The starting design is a 70-residue minibinder with three helices, and the modelling finds no settled way for it to sit on its target. That target is DNA polymerase III subunit beta from Gammaproteobacteria, possibly just one domain of it. However plausible they look, all the structures and binding effects here are computed, not measured.

Target sequence: MSKQSTTQATSLFIKEVKREFSIQRVLMFGSRVRGDEHGESDIDLAVLMEEASGDFFSLKMKLDDIAYDILLETGMRIQALPIWQNEWQQPERYSNPYLIKNIQREGVAL

Starting design: DERKIFRAAMRVLKKAVEENPDYLEEDLFEDVEERIEEVFDELGVDDPETREINLEYVRSVRRDLVLARQ

In silico complex, binder last:
């Protein structure tokens, strides 16, 4: 997938997310950051929320609605992972601290 | 509206996990997929590509949930 297509999709996603939610930042992670992506690779985005905590299912469904619109418009599939400040600042409290720590180490701010 | 199809499939996943988080386990998740296929039948979703695209979205959310809970 071209770099311009990835940038177009992520820019549209961030714009729409910021309209509805109070987010600190969005980080790209996973295979596209490591350089081992292939043509079918999803765009993995960590959506870092301003709030201390929230409801995963409720927010995930809303983020996926936005991602679906982006998929239809651009052909790019975004996998959005919401992360709240409690989890971000204290990864050991998260059920998978390794995931949070990897995003902190490897994530690229958009 | 294709968004209705997506939301209906995601609602099945949400309800299944609310009933029993073990539905995220590989063997039991097949039951969730079967429920989603039934919903597709009820909505008249006959196109195989549309069915597969929406199943793949649900699978990706399941993977996110599994990762978040490990």
């Amino acid at each position: 997938m071209s770099k311009q297509s990835t940038t177009q999709a992520t820019s549209l996603f961030i714009k729409e997310v910021k309209r509805e939610f109070s987010i600190q930042r969005v980080l790209m992670f996973g295979s596209r950051v490591r350089g081992d992506e292939h043509g079918e690779s999803d765009i993995d985005l960590a959506v870092l929320m301003e709030e201390a905590s929230g409801d995963f299912f409720s927010l995930k469904m809303k983020l996926d609605d936005i991602a679906y619109d982006i998929l239809l418009e651009t052909g790019m599939r975004i996998q959005a992972l919401p992360i709240w400040q409690n989890e971000w600042q204290q990864p050991e409290r998260y059920s998978n601290p390794y995931l949070i720590k990897n995003i902190q180490r490897e994530g690229v701010a958009l | 509206d294709e968004r209705k199809i997506f939301r209906a499939a995601m609602r099945v996943l949400k309800k299944a996990v609310e009933e029993n988080p073990d539905y995220l386990e590989e063997d039991l998740f097949e039951d969730v997929e079967e429920r989603i296929e039934e919903v597709f039948d009820e909505l008249g979703v006959d196109d195989p590509e549309t069915r597969e695209i929406n199943l793949e979205y649900v699978r990706s959310v399941r993977r996110d949930l599994v990762l978040a809970r490990q």

Each mutant is compared with the parent sequence, meaning the best design up to that point.

## Mutant 1

K14R in helix 1 is combined with D64E and R69K in helix 3. None of the original residues has an assignable contact. Predicted affinity stands about level with that of the parent sequence. Each substitution preserves charge, the binder remains unplaced, and none is kept.

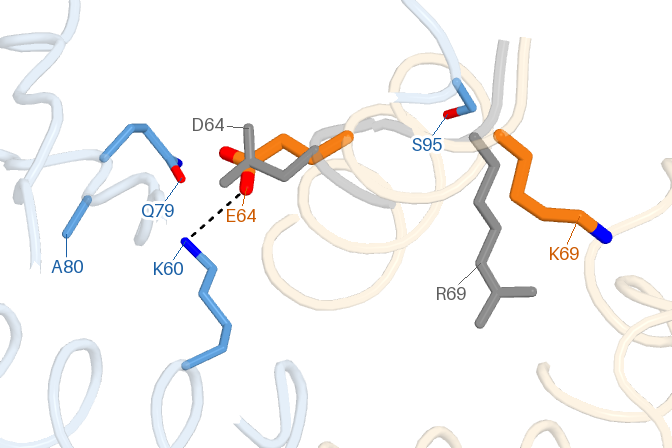
D64E and R69K near target Lys60, Gln79, Ala80 and Ser95, with old side chains gray, new ones orange and target residues blue. These views use one predicted model apiece and draw its polar contacts as dashes; a bond that most other predictions lack is treated as absent in the text.

## Mutant 2

N54F and E56K alter helix 3, and Q70I the binder's last residue, all without known partners. The mutant's computed affinity is similar to the parent's. Added hydrophobic surface and a reversed charge yield no reliable pose, so the parent stays.

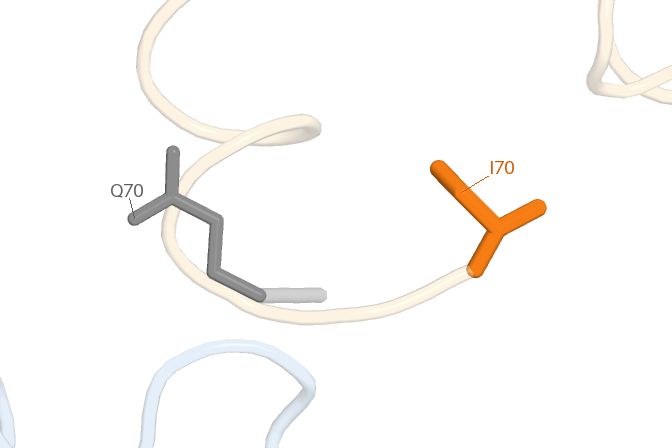
Q70I, with the old binder overlaid on the new pose and no target residue close enough to draw.

## Mutant 3

M10W puts a large aromatic ring in helix 1, where Met10 has no established contact. It seems inconsequential for predicted binding. The binder's position is still uncertain, and Met10 is retained.

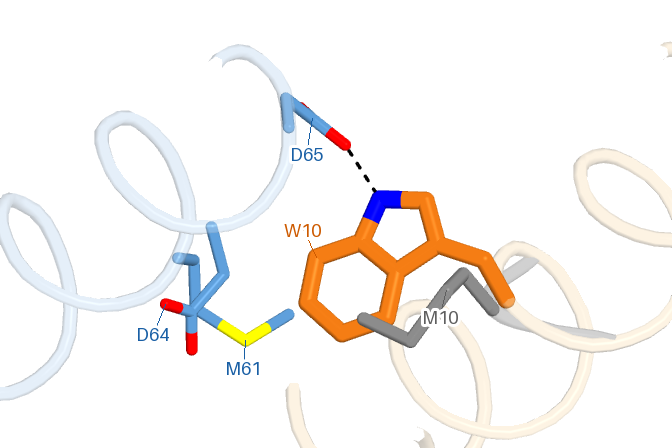
M10W near target Met61, Asp64 and Asp65, with the old binder overlaid on the new pose.

## Mutant 4

E56D, L67M and Q70E change helix 3 and the terminus, again at residues with no defined partners. Modelled affinity stands roughly level with the parent's. Some contacts do emerge: Met67 makes a backbone hydrogen bond with target Asn96, Asp56 grazes target Arg77, and Glu70 brushes target Ser95 and Asn96. These apparently add little, and the substitutions are dropped.

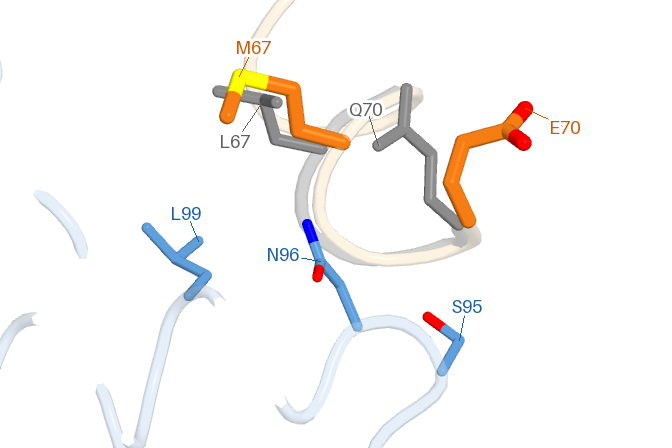
L67M and Q70E beside target Ser95, Asn96 and Leu99.

## Mutant 5

P21G replaces a proline with no known contact, in the loop after helix 1. This mutant has higher predicted affinity and becomes the parent sequence. The binder now has a defined pose, with helices 1 and 3 against the target, yet Gly21 makes no lasting contact itself. The effect is probably indirect: exchanging rigid proline for flexible glycine may let the helices settle differently.

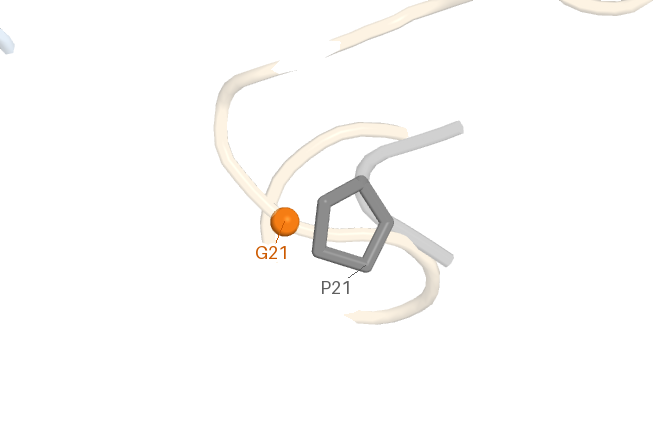
P21G, with the old binder overlaid on the new pose and no target residue within drawing range.

## Mutant 6

R3L and K14R both lie in helix 1. Arg3 forms salt bridges with target Asp65 and Asp69, while Lys14 rests against target Phe57. The pair appears unfavorable to predicted binding and is discarded. The pose becomes uncertain again, leaving no contacts to show which substitution is responsible.

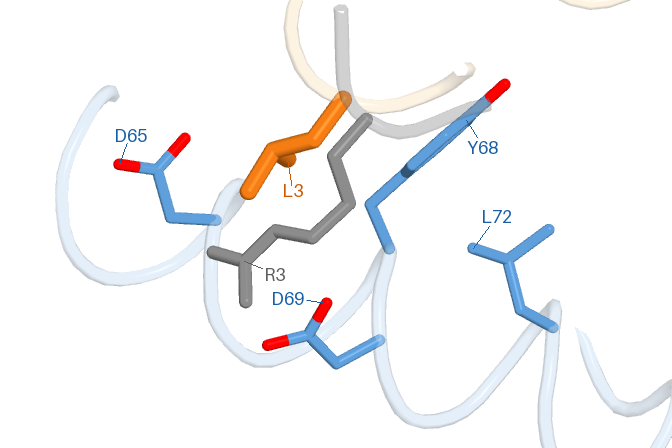
R3L beside target Asp65, Tyr68, Asp69 and Leu72.

## Mutant 7

I53W and Y57F change neighboring turns of helix 3. Ile53 skims target Tyr68 and Leu71. Tyr57 packs against target Asp64, Tyr68 and Arg77 and hydrogen-bonds to the Ile78 backbone. Predicted affinity falls below the parent's, and neither is kept. No dependable pose remains. Tryptophan may be too bulky here, but its effect cannot be separated from that of removing the tyrosine hydroxyl.

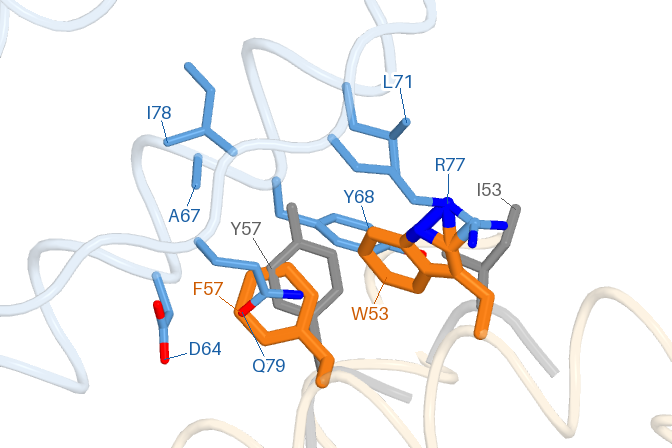
Y57F and I53W near target Asp64, Tyr68, Leu71, Arg77 and Ile78.

## Mutant 8

E56Q neutralizes a glutamate that forms a salt bridge with target Arg77, and L67K charges a leucine lying lightly against target Ser95 and Asn96. The mutant's computed affinity is lower, so the parent stays. The binder loses its defined placement, perhaps through the missing ion pair, the cost of sheltering a lysine from water, or both.

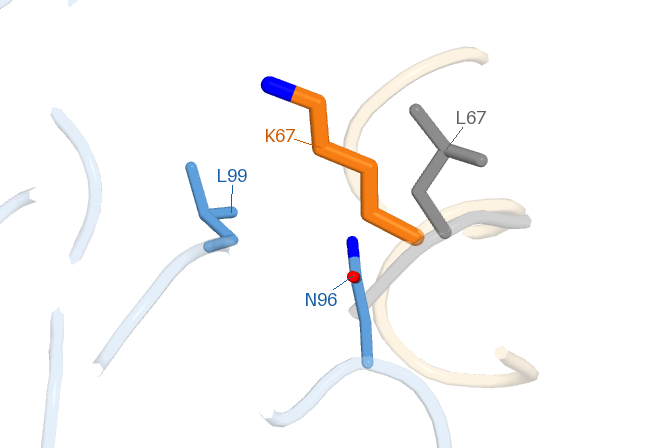
L67K near target Asn96 and Leu99, with the mutant overlaid on the earlier pose.

## Mutant 9

I53R, D64I and L65I all fall in helix 3. Ile53 only grazes target Tyr68 and Leu71. The binder's Asp64 lies against target Phe56 and pairs with Lys60, and Leu65 packs against target Phe56 and Phe57. Together the substitutions appear strongly favorable to predicted binding, and all enter the parent sequence.

Arg53 hydrogen-bonds to target Tyr68 and packs along it, Leu71 and Leu72, as suits a long aliphatic chain with a polar tip. Ile64 sits against target Phe29, Gln79 and Leu81, a largely nonpolar patch, while Ile65 keeps leucine's partners. The binder's Ser60 and Arg63 also gain a hydrogen bond and a salt bridge, respectively, with target Asp42. Helix 3 seems to seat better, despite some packing lost elsewhere, though no single substitution can take the credit.

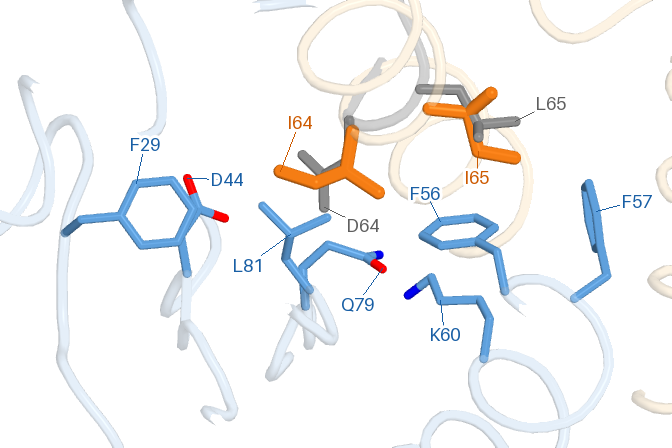
D64I and L65I among target Phe29, Phe56, Phe57, Gln79 and Leu81, with the old binder overlaid on the new pose.

## Mutant 10

R53I removes the arginine lying along target Tyr68, Leu71 and Leu72. I65W enlarges the residue against target Phe56 and Phe57, and A68L replaces an alanine that touches target Tyr94 and makes a backbone hydrogen bond with Ser95. Predicted affinity stands far below the parent's, and all are rejected.

Ile53 makes only glancing contact. Trp65 keeps the same partners and Leu68 adds target Phe56, Leu81 and Asn96, but the binder's Ile64 loses target Phe29 and Leu81. The extra bulk may lever the helix out of place.

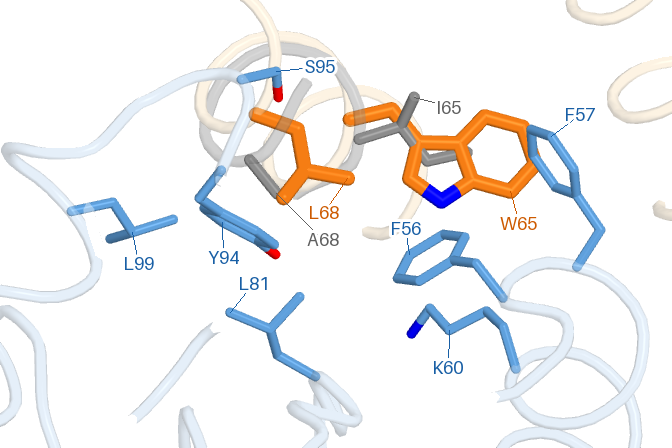
A68L and I65W among target Phe56, Phe57, Leu81, Tyr94 and Ser95.

## Mutant 11

K14E, D27E and I64D touch each helix in turn. Lys14 rests on target Phe57, Asp27 has no steady partner, and Ile64 covers target Phe29, Gln79 and Leu81. The mutant's modelled affinity is much lower, and the parent stays.

Glu14 still packs, now reaching target Met61 too, and Glu27 remains out of contact. The binder's Asp64, however, gives up the nonpolar packing and lies near target Asp44. That meeting of like charges is the likeliest cause.

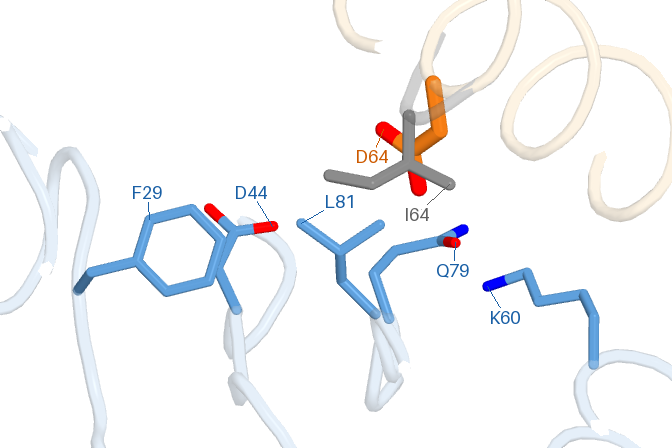
I64D near target Phe29, Asp44, Lys60, Gln79 and Leu81.

## Mutant 12

Y57F returns, this time with R69H. Tyr57 packs against target Asp64, Tyr68 and Arg77 and hydrogen-bonds to Asp64 and the Ile78 backbone, while Arg69 just reaches target Ser95. The pair seems favorable to predicted binding and is carried forward.

The binder's Phe57 gives up the hydrogen bonds but adds packing against target Ala67 and Leu71, and His69 settles against target Ser95. The ring evidently matters more than the hydroxyl. This casts suspicion on I53W in mutant 7, although the parent has changed since then.

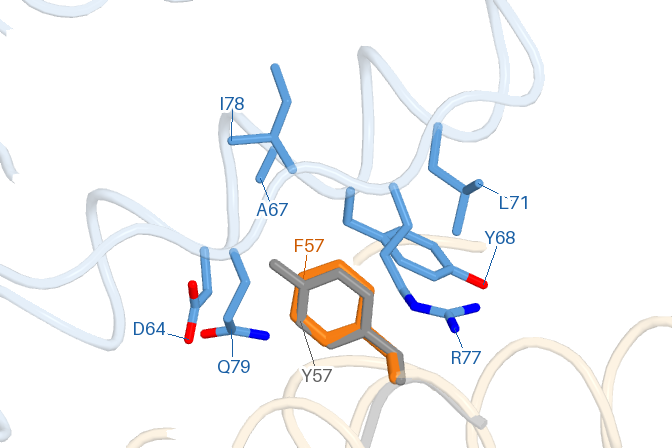
Y57F among target Asp64, Ala67, Tyr68, Leu71, Arg77 and Ile78.

## Mutant 13

R7K shortens the residue paired with target Asp65. F57L removes the ring lying among target Asp64, Ala67, Tyr68, Leu71 and Arg77, and A68V enlarges the alanine beside target Tyr94, Ser95 and Asn96. Computed affinity stands well below the parent's, and none is kept.

Lys7 preserves the salt bridge and Val68 keeps alanine's contacts. Leu57 no longer reaches target Asp64 or Ala67, and the binder's Arg53 loses its hold on target Tyr68. This points toward the missing ring, without isolating it.

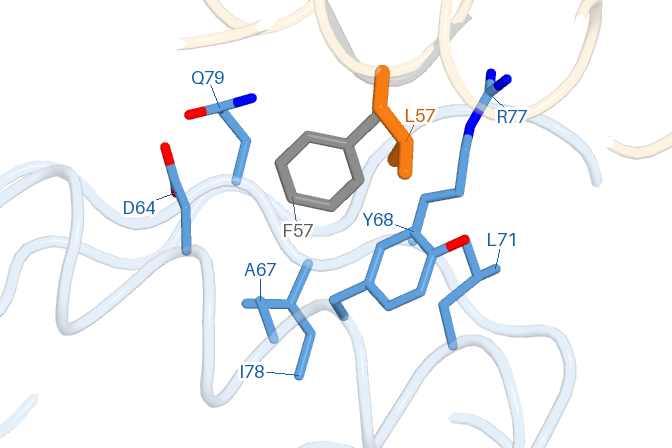
F57L among target Asp64, Ala67, Tyr68, Leu71 and Arg77.

## Mutant 14

S60T, L67F and A68N each add bulk to helix 3. Ser60 hydrogen-bonds to target Asp42 and Gln79. Leu67 packs against target Leu99 and Ala68 against Tyr94, with backbone hydrogen bonds tying this stretch to target Ser95 and Asn96. The mutant's predicted affinity is far lower, so it is set aside. No reliable pose survives. Crowding is plausible, but cannot be traced to one position.

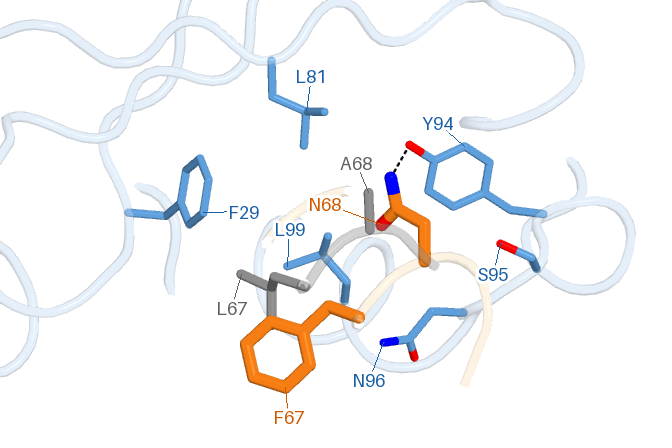
A68N and L67F near target Leu81, Tyr94, Ser95, Asn96 and Leu99.

## Mutant 15

R3M removes the arginine bridging to target Asp65 and Asp69. E26D shortens a helix 2 residue with no steady contact, and H69F replaces the histidine against target Ser95. The combination appears favorable to predicted binding and becomes the parent sequence.

Met3 packs against target Asp65 and Tyr68, and Asp26 stays out of contact. Phe69 joins target Phe56 and Phe57, while the binder's Ile65 loses Phe56 and its Lys14 loses Phe57. The new aromatic and nonpolar packing may explain the gain. Arg3's salt bridges are dispensable here, so their loss is a doubtful explanation for mutant 6.

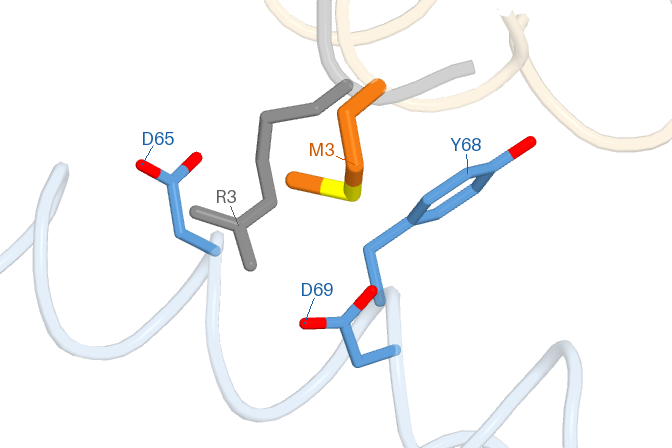
R3M beside target Asp65, Tyr68 and Asp69.

## Mutant 16

F57I alone replaces the ring that contacts target Asp64, Ala67, Tyr68, Leu71 and Arg77. Predicted affinity stands below the parent's, so phenylalanine stays. Ile57 reaches only target Tyr68 and Leu71, and the binder's Arg53 loses its hydrogen bond to Tyr68. This isolated substitution supports the lesson of mutant 13: a branched aliphatic side chain seems unable to cover the site as a flat ring does.

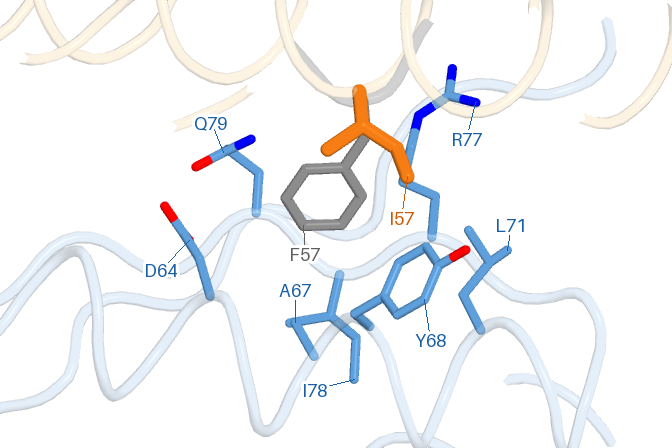
F57I among target Asp64, Ala67, Tyr68, Leu71 and Arg77.

## Mutant 17

R7L replaces the arginine paired with target Asp65, and S60P the serine bonded to target Asp42 and Gln79. The mutant's computed affinity is much lower, and it is discarded. The pose is no longer defined. Neither new side chain can make those polar interactions, and proline, lacking a backbone NH, may also distort helix 3.

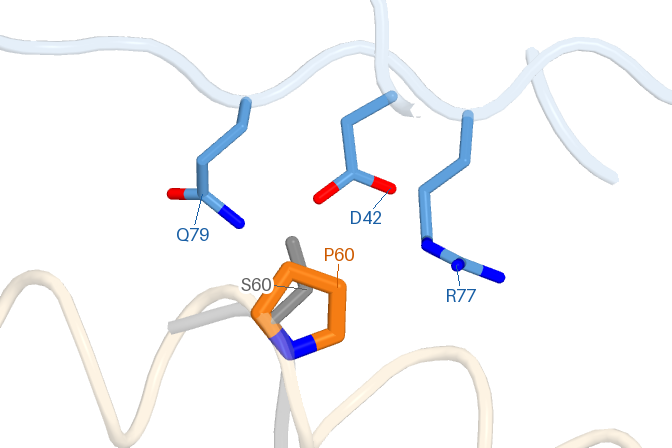
S60P near target Asp42, Arg77 and Gln79, with the mutant overlaid on the earlier pose.

## The final design

Mutant 15 is the best design overall, with a confidently modelled interface and predicted binding far better than at the start. It carries R3M, P21G, E26D, I53R, Y57F, D64I, L65I and H69F, with position 69 having begun as arginine.

Final sequence: DEMKIFRAAMRVLKKAVEENGDYLEDDLFEDVEERIEEVFDELGVDDPETRERNLEFVRSVRRIIVLAFQ

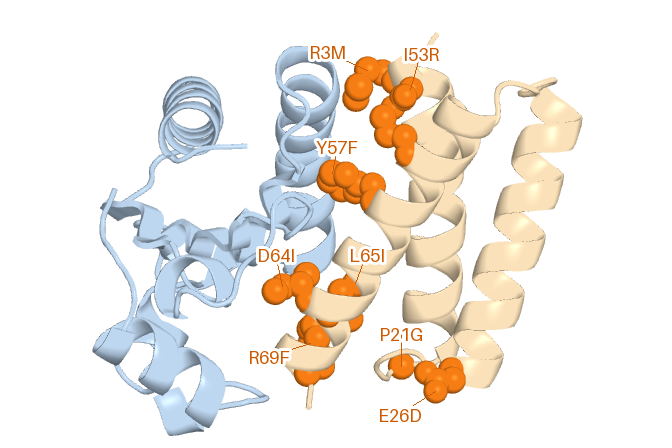
The final complex, with the target pale blue, the binder pale orange and side chains that differ from the start as orange spheres.

## What the target wants

The predictions favor an interface carried mainly by helix 3. On the binder, they favor an aromatic ring at 57, beside target Ala67, Tyr68 and Leu71, and arginine at 53 along Tyr68 and Leu72. Isoleucine at 64 suits target Phe29 and Leu81, while Ile65 and Phe69 cover the patch formed by target Phe56 and Phe57. The binder's Ser60 and Arg63 supply polar partners for target Asp42, Asp44 and Gln79, and its Leu67 and Ala68 fit against target Tyr94, Ser95, Asn96 and Leu99.

Helix 1 adds packing from Met3, Phe6 and Met10, along with a positive charge at 7 for target Asp65. Away from the interface, glycine is favored over proline at binder position 21.

The predictions disfavor aliphatic replacements for the binder's ring at 57, a negative charge at 64, proline within helix 3, and added bulk at 60, 65, 67 and 68. Only the preferences at 21 and 57 rest on single substitutions, so the others are more tentative.